# Reading the interface between a minibinder and ribonuclease HII

The target is bacterial ribonuclease HII.

Target sequence: MPDTKWENYFRKKGYQLVAGVDEAGRGPLAGPVIAAAVILPLRHRIKGLDDSKKLSAKQREALFPLIQKKAISIGVGIVGPKTIDRINILNASLYAMRLAIEQLAPQPHFILIDGKFKIISDIAQKCLVKGDSISDSIAAASIIAKVSRDKIMKKYDEVFPQYGFKSHKGYGTKKHIEEIFKNGPCEIHRQSFDPVRTLAERL

Starting minibinder: MRRFRRRLPGGFEAVLEPDADPDGFFVYILKIIDPDGRPQFTLLAGNASDEEVEREARELLAEVERIAAASR

Co-folded model of the target and the binder:
């Protein structure tokens, strides 16, 4: 279970506003990578925060509006497939995180980042591997990012109904890969990811 | 960039914000801002019509009002 030990530690060091940052959507064959940045108040009283992957879809959806109500600020960064193809998924994820932080108002004094890579920023930061299991702010960010990405993939299921985006959210399931080979990729597929890349080279 | 701004009941305002992706927009951030300036948001596909944006804004407002009623 995450807690506020790191947030409290940096507040005591003089960093009044601490943001947690995480992303969703590095692995899928389609759609954006989405990052979220969340500043929580000292005693946020949001029950049930955990790694977004350990929560059910219903639990995440219930937490999504609660986090938005209780957070001091939330930022969202969205990076689409064309940019992912141009700069690769690692750089796209870090870019989404920077965009999310830039959306915060007020700006944080310290950033807790899920993973092992820092972003390019003048704001002091610390990376926490599996940080959504350690930090309440990162756990909140992971839920915001995951729910946001799932929602957009459901909406794109209406636009491109043949691929099953509502169910697999763009991940490379057997069904998704079969539809890519049968119908070809669509506009939101990541052309640099296999098997999309390999199929595009043949056409 | 697409601009969308609409007044909603209760002094709320719906605002559509584009993403910052330089290679095009695949999503928009739809925010409802209460009179005190606090936003709630959802995402829309980049091809959403104005009618879809207005529908989603009213659905988001209904959710905000439901949460507010539960807090009273």
């Amino acid at each position: 279970m995450p807690d506020t030990k790191w947030e409290n530690y940096f507040r005591k060091k003089g960093y009044q506003l601490v943001a947690g940052v995480d992303e969703a959507g590095r692995g899928p064959l389609a759609g954006p990578v989405i990052a979220a940045a969340v500043i929580l108040p000292l005693r946020h009283r949001i029950k049930g925060l955990d790694d977004s992957k350990k929560l059910s879809a219903k639990q995440r959806e219930a937490l999504f509006p609660l986090i938005q109500k209780k957070a001091i600020s939330i930022g969202v960064g969205i990076v689409g497939p064309k940019t992912i193809d141009r700069i690769n998924i690692l750089n796209a994820s870090l870019y989404a995180m920077r965009l999310a932080i830039e959306q915060l108002a007020p700006q944080p004094h310290f950033i807790l980042i899920d993973g092992k890579f820092k972003i390019i920023s003048d704001i002091a930061q610390k990376c926490l591997v599996k940080g959504d299991s350690i930090s309440d702010s990162i756990a909140a960010a992971s839920i915001i990012a995951k729910v946001s990405r799932d929602k957009i993939m459901k909406k794109y299921d209406e636009v491109f109904p043949q691929y099953g985006f509502k169910s697999h959210k763009g991940y490379g399931t057997k069904k998704h890969i079969e539809e890519i080979f049968k119908n070809g990729p669509c506009e939101i597929h990541r052309q640099s990811f296999d098997p999309v890349r390999t199929l595009a080279e043949r056409l | 960039m697409r601009r969308f701004r609409r007044r909603l009941p209760g002094g709320f305002e719906a605002v559509l914000e584009p993403d910052a992706d330089p290679d095009g927009f695949f999503v928009y951030i739809l925010k409802i801002i209460d009179p005190d300036g606090r936003p709630q948001f959802t995402l829309l596909a980049g091809n959403a019509s104005d009618e879809e944006v207005e529908r989603e804004a009213r659905e988001l407002l209904a959710e905000v009002e439901r949460i507010a009623a539960a807090s009273r």

All structures and binding effects here are model predictions, and experiments might show something different.

## Acidic side chains and the binder's sheet

The first step pairs two mutations in the binder, D23->T and V27->F. The prediction flags a possible large loss of affinity. In the starting design, loop residue D23 rests against the target's K82 and T83, hydrogen bonds to T83 and forms a salt bridge with R86. The binder's V27, on strand 3, sits against target I78 and I152.

The variant cannot be placed reliably on the target, so its contacts are unknown. Threonine lacks the charge for a salt bridge and phenylalanine may crowd the isoleucines, so either could be responsible. The starting design remains the parent, the best design so far and the basis for the next step.

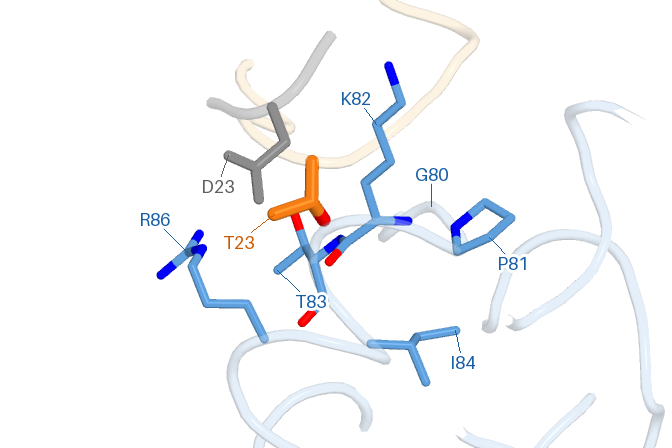
D23->T overlaid on the parent's pose, with the old side chain in gray, the new one in orange and target residues, including K82, T83 and R86, in blue. These views use one predicted model apiece and draw its polar contacts as dashes; the text goes by what most predictions agree on, which may be fewer bonds.

Next come D23->S and F41->Y. What this variant is predicted to do to binding is reduce it sharply, and no convincing bound arrangement emerges. In the parent, F41 on strand 4 nestles among target F64, Q68, V76 and I144, with its backbone hydrogen bonded to Q68. Tyrosine would bring a hydroxyl into that mostly oily patch, while serine removes the charge at binder position 23. The two effects cannot be separated.

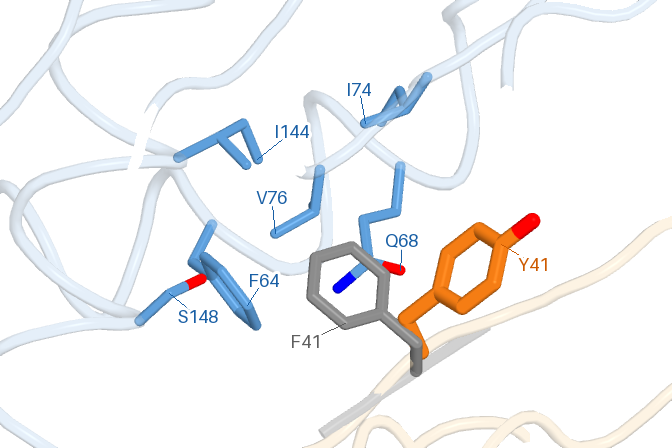
F41->Y overlaid on the parent's pose, near target F64, Q68, V76 and I144.

Now D23->W is tried alone. The modelled outcome for engagement of the target is a large loss, again without a dependable placement. This shows that the predictions are sensitive to binder position 23 itself. A small acid that can both accept hydrogen bonds from target T83 and pair with R86 probably suits this spot far better than a bulky, neutral ring.

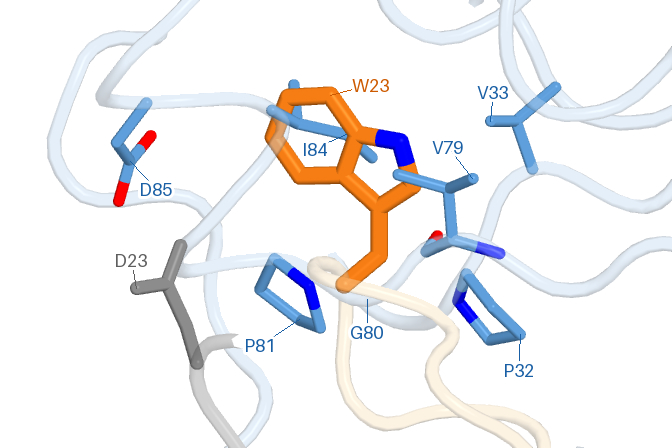
D23->W overlaid on the parent's pose, near target P32, V79, G80, P81 and I84.

With E56->I, on the binder's helix, the predicted interaction loses a great deal of strength against the parent. E56 forms a salt bridge with target K155, which isoleucine cannot do, and the variant's position on the target is uncertain. The likely lesson is that this lysine favors an acidic partner.

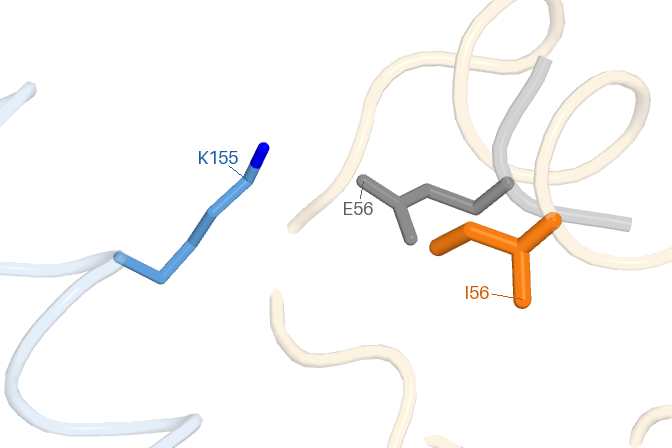
E56->I beside target K155.

## Around the target's P65 and K69

R38->K, on binder strand 4, is flagged in the prediction as a possible affinity gain. The arginine only brushes target K69. The lysine settles against it and hydrogen bonds to the target backbone at K69 and A71. Both side chains are positive, so the difference probably lies in shape: lysine's compact amine may reach backbone carbonyls that the broad, flat tip of arginine does not. This variant becomes the parent.

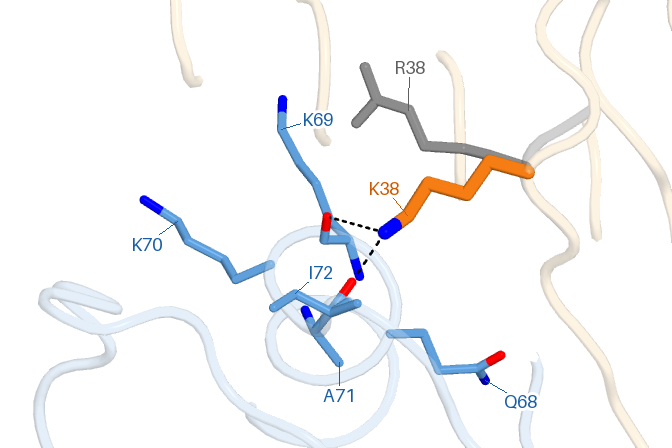
R38->K alongside the target stretch from Q68 to I72.

The next mutation, I67->F on the binder's helix, is expected to reduce binding relative to the new parent. Isoleucine lies against target P65, whereas phenylalanine gives up that contact and merely grazes target L66 and K69. A larger hydrophobic side chain does not guarantee better packing, and the branched one seems to fit this helix surface more closely. I67 stays.

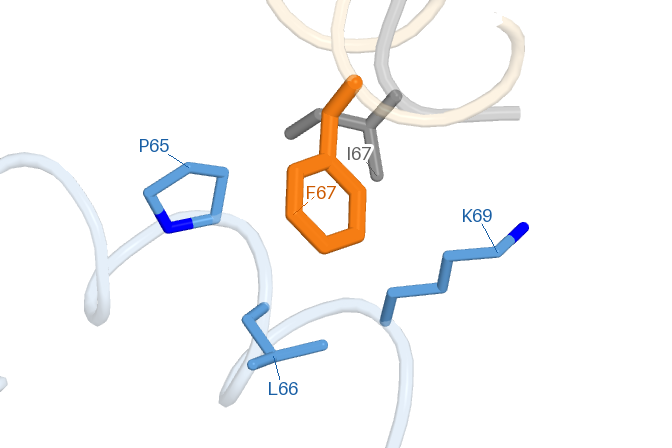
I67->F with target P65, L66 and K69.

## Facing the target's Y156 and V159

For N47->Y, in the loop after binder strand 4, the computed outcome is a loss of engagement. Asparagine hardly reaches target V159, and tyrosine does make solid contact with it, but the binder shifts on the target.

The binder's D23 gains a hydrogen bond to the backbone of target K82, and its F25 and I29 meet target E187 and V76, respectively. Meanwhile, binder D19 leaves target I78, A20 leaves target L99, and D21 loses its hydrogen bond to target T83. The rearrangement apparently costs more than it brings.

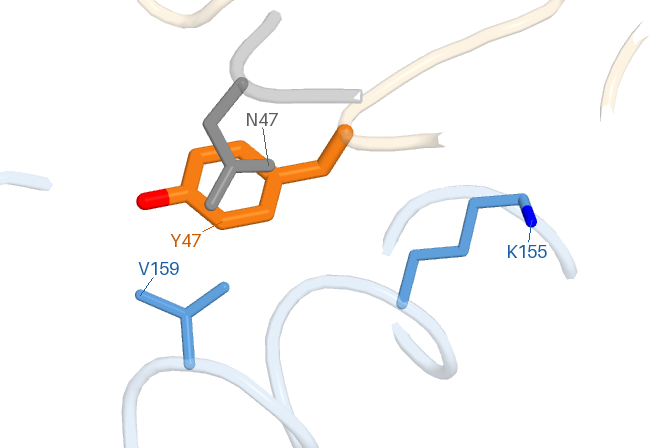
N47->Y near target K155 and V159.

With N47->H, the modelled interaction keeps about the strength of the parent. Histidine also leans on target V159, while binder D19 and A20 again lose touch with target I78 and L99. The gain and losses may roughly cancel, and the mutation is not carried forward.

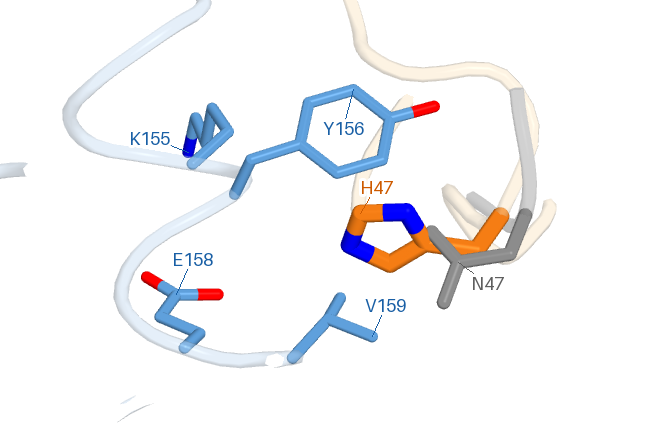
N47->H with target K155, Y156, E158 and V159.

The prediction for N47->D points to a possible affinity loss. Aspartate skims target V159 just as asparagine does, so the contacts do not explain the result. The parent keeps N47.

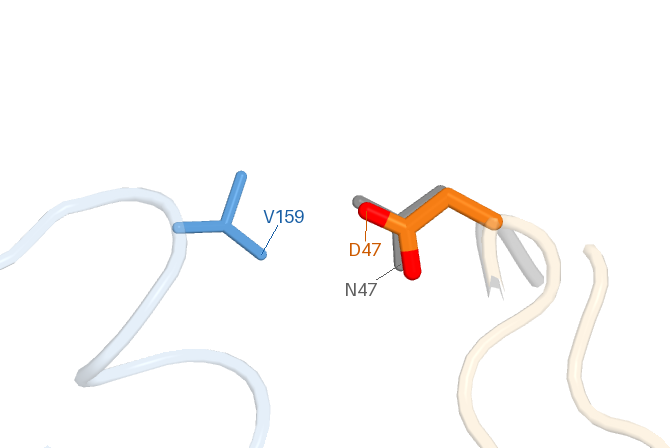
N47->D beside target V159.

What F26->R, on binder strand 3, does to predicted binding is essentially nothing. The phenylalanine touches target P81, Y156 and I188, and its backbone hydrogen bonds to Y156. Arginine loses the packing but keeps that bond, which needs no particular side chain. The ring seems to contribute less than its contacts suggest, and the parent is unchanged.

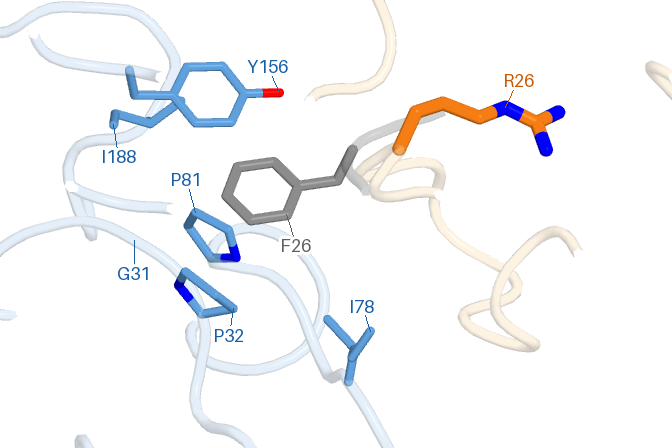
F26->R among target residues including P81, Y156 and I188.

The next step combines K38->D with A45->V. The expected outcome is a large loss of engagement, with no trustworthy bound structure. Aspartate cannot donate the hydrogen bonds that binder K38 makes to the backbone of target K69 and A71. In the loop, valine adds a branched side chain where the binder's small A45 meets target Y156. Either change could hurt, and neither is kept.

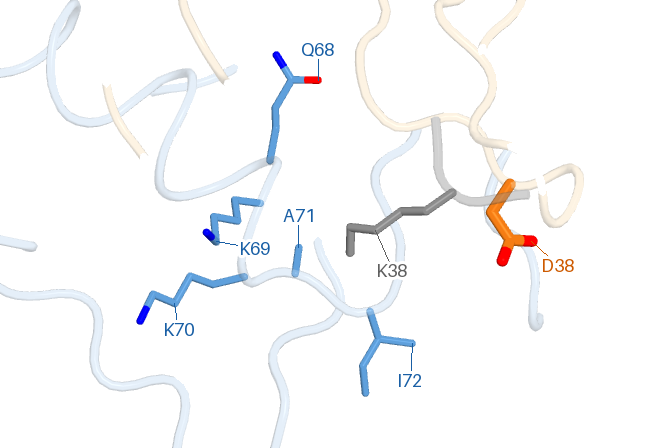
K38->D overlaid on the parent's pose, next to target Q68 through I72.

With A45->P and V64->A together, the predicted interaction gains strength over the parent. Proline keeps the alanine's contact with target Y156 and extends it to K155. Binder position 64, on the helix, has no consistent contact with the target before or after.

Elsewhere, binder D23 and F25 gain packing against target T83 and I78, respectively, while binder A20, I29 and Q40 lose theirs with target L99, I78 and Q68. The binder's R55 also comes near the like charge of target K155. Proline may help by stiffening the loop, but V64->A could act through the binder's fold, so the credit belongs to the pair. Both enter the parent.

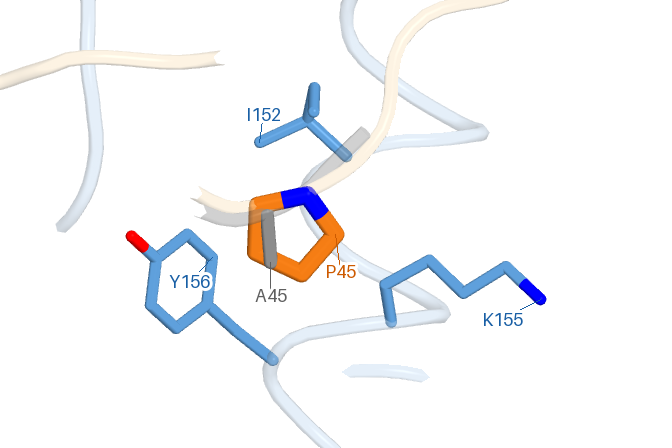
A45->P with target I152, K155 and Y156.

F25->V, on binder strand 3, is flagged as a possible loss of computed affinity. The phenylalanine spans target P32, I78, G80, P81 and Y156, while valine holds no lasting contact at all. Binder D23 also loosens its hold on target T83, and E63 leaves target P65. New packing by binder A20 on target L99, and by F26 on target G31 and P32, evidently does not compensate. Valine is probably too short to fill this site, and F25 stays.

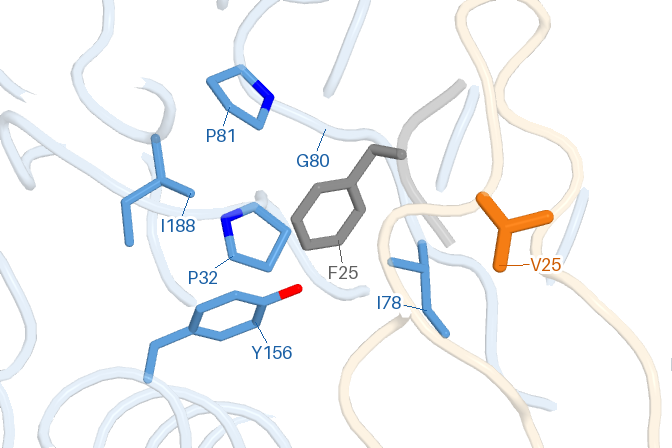
F25->V with target P32, I78, G80, P81, Y156 and I188.

Back in the loop, P45->L is predicted to reduce binding drastically. The parent's proline fits against target K155 and Y156, but the leucine variant has no reliable placement to compare. Leucine may be too long for a space that accepts alanine and proline, and it also frees the backbone. P45 is retained.

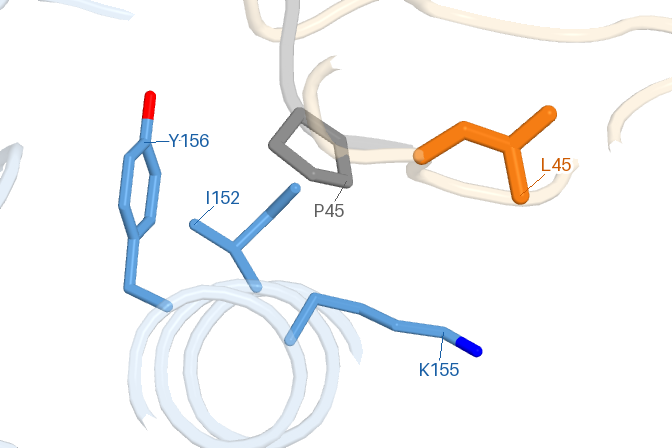
P45->L overlaid on the parent's pose, beside target I152, K155 and Y156.

## Across the binder's strands

For D19->L, on binder strand 2, the modelled outcome is a large improvement in engagement. The aspartate lies against target I78, while the leucine lies against target V76. Both belong to a hydrophobic stretch of strand that offers a charge little in return for the water it sheds, which plausibly explains why leucine suits it.

The effects spread further. Binder D36 gains a salt bridge to target K69, Q40 regains target Q68, and F41 packs against target I144. Binder D23 gives up its contact with target K82 and its hydrogen bond to the T83 backbone. This variant becomes the parent.

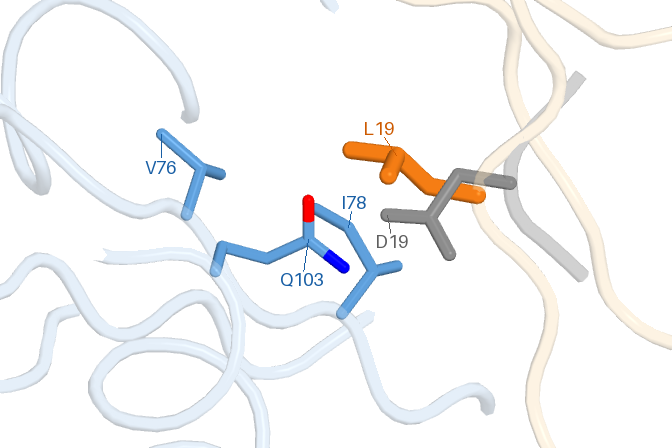
D19->L with target V76, I78 and Q103.

With F26->V, the computed interaction stays about as strong as the parent's. In this background, binder F26 only grazes target Y156, and valine does the same. Binder D23 recovers its contact with target K82, while D21 loses its packing on target V79 and D36 its salt bridge to target K69. As with arginine earlier, the side chain at position 26 seems to matter little. The mutation is not adopted.

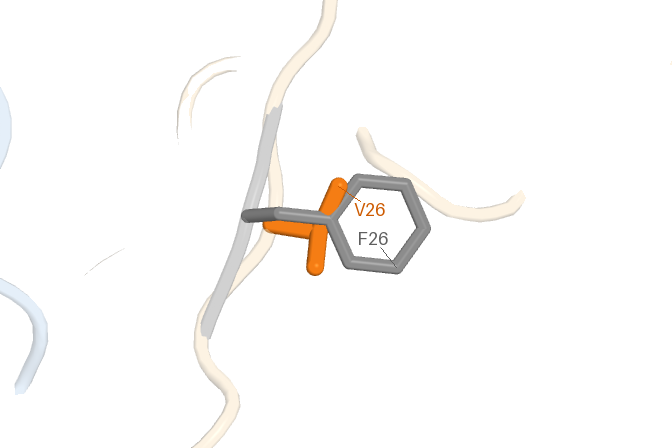
F26->V, with no target residue close enough to be drawn.

L43->H, on binder strand 4, draws a prediction of a possible large affinity loss. Leucine makes only light contact with target I34, S148 and I152. Histidine looks busier, pressing against target V76 and I152 and hydrogen bonding to S148. Binder F41 also reaches target I74, and S71 hydrogen bonds to target K69.

However, binder L19 loses target V76, and both D34 and D36 lose their salt bridges to target K69. A polar ring in these largely hydrophobic surroundings may be costly to bury and may displace more useful interactions. The parent keeps L43.

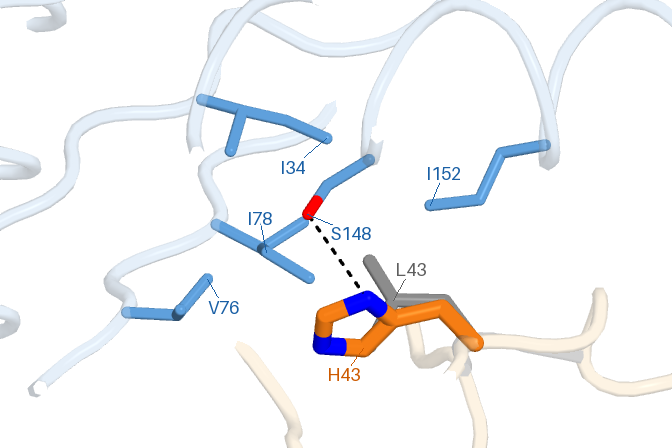
L43->H among target I34, V76, I78, S148 and I152.

## What this target wants from a binder

The best design overall carries D19->L, R38->K, A45->P and V64->A. It is predicted to bind far better than the start, and its interface is modelled with confidence.

Its sequence: MRRFRRRLPGGFEAVLEPLADPDGFFVYILKIIDPDGKPQFTLLPGNASDEEVEREARELLAEAERIAAASR

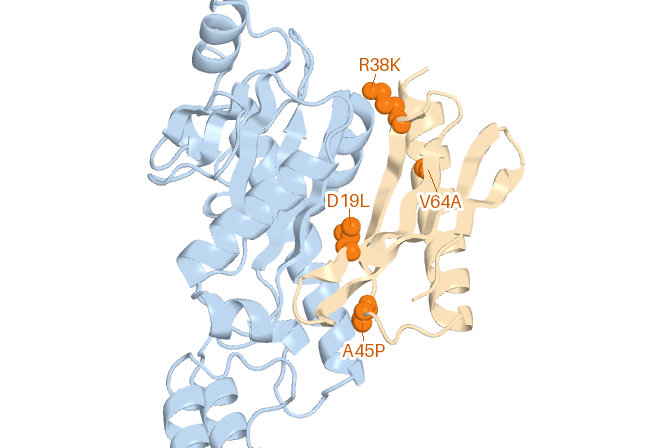
The final complex, with the target in pale blue, the binder in pale orange and the side chains that differ from the start as orange spheres.

The predictions favor a hydrophobic face on the binder's sheet. L19 meets target V76, the ring of F25 covers the site around target P32 and P81, and position 43 does much better with leucine than with histidine. V27 lies on target I78 and I152, and F41 fills the patch by target F64 and I144, though neither is mutated alone.

Around that face, they favor well-placed charges: an acid at binder position 23 for target T83 and R86, another at 56 for target K155, and a lysine at 38 to reach the target backbone at A71. Binder position 45 appears to need a compact residue against target Y156, and proline is the choice in the best design, where it comes with A64. Position 26 tolerates quite different side chains, while nothing tried at 47 improves on asparagine.

The predictions argue against swapping those acids for hydrophobic residues, shrinking F25, adding bulk at binder positions 45 or 67, or setting charged and polar groups against the target's hydrophobic strand. They also warn that an extra local contact can be a poor trade when it disturbs the rest of the interface.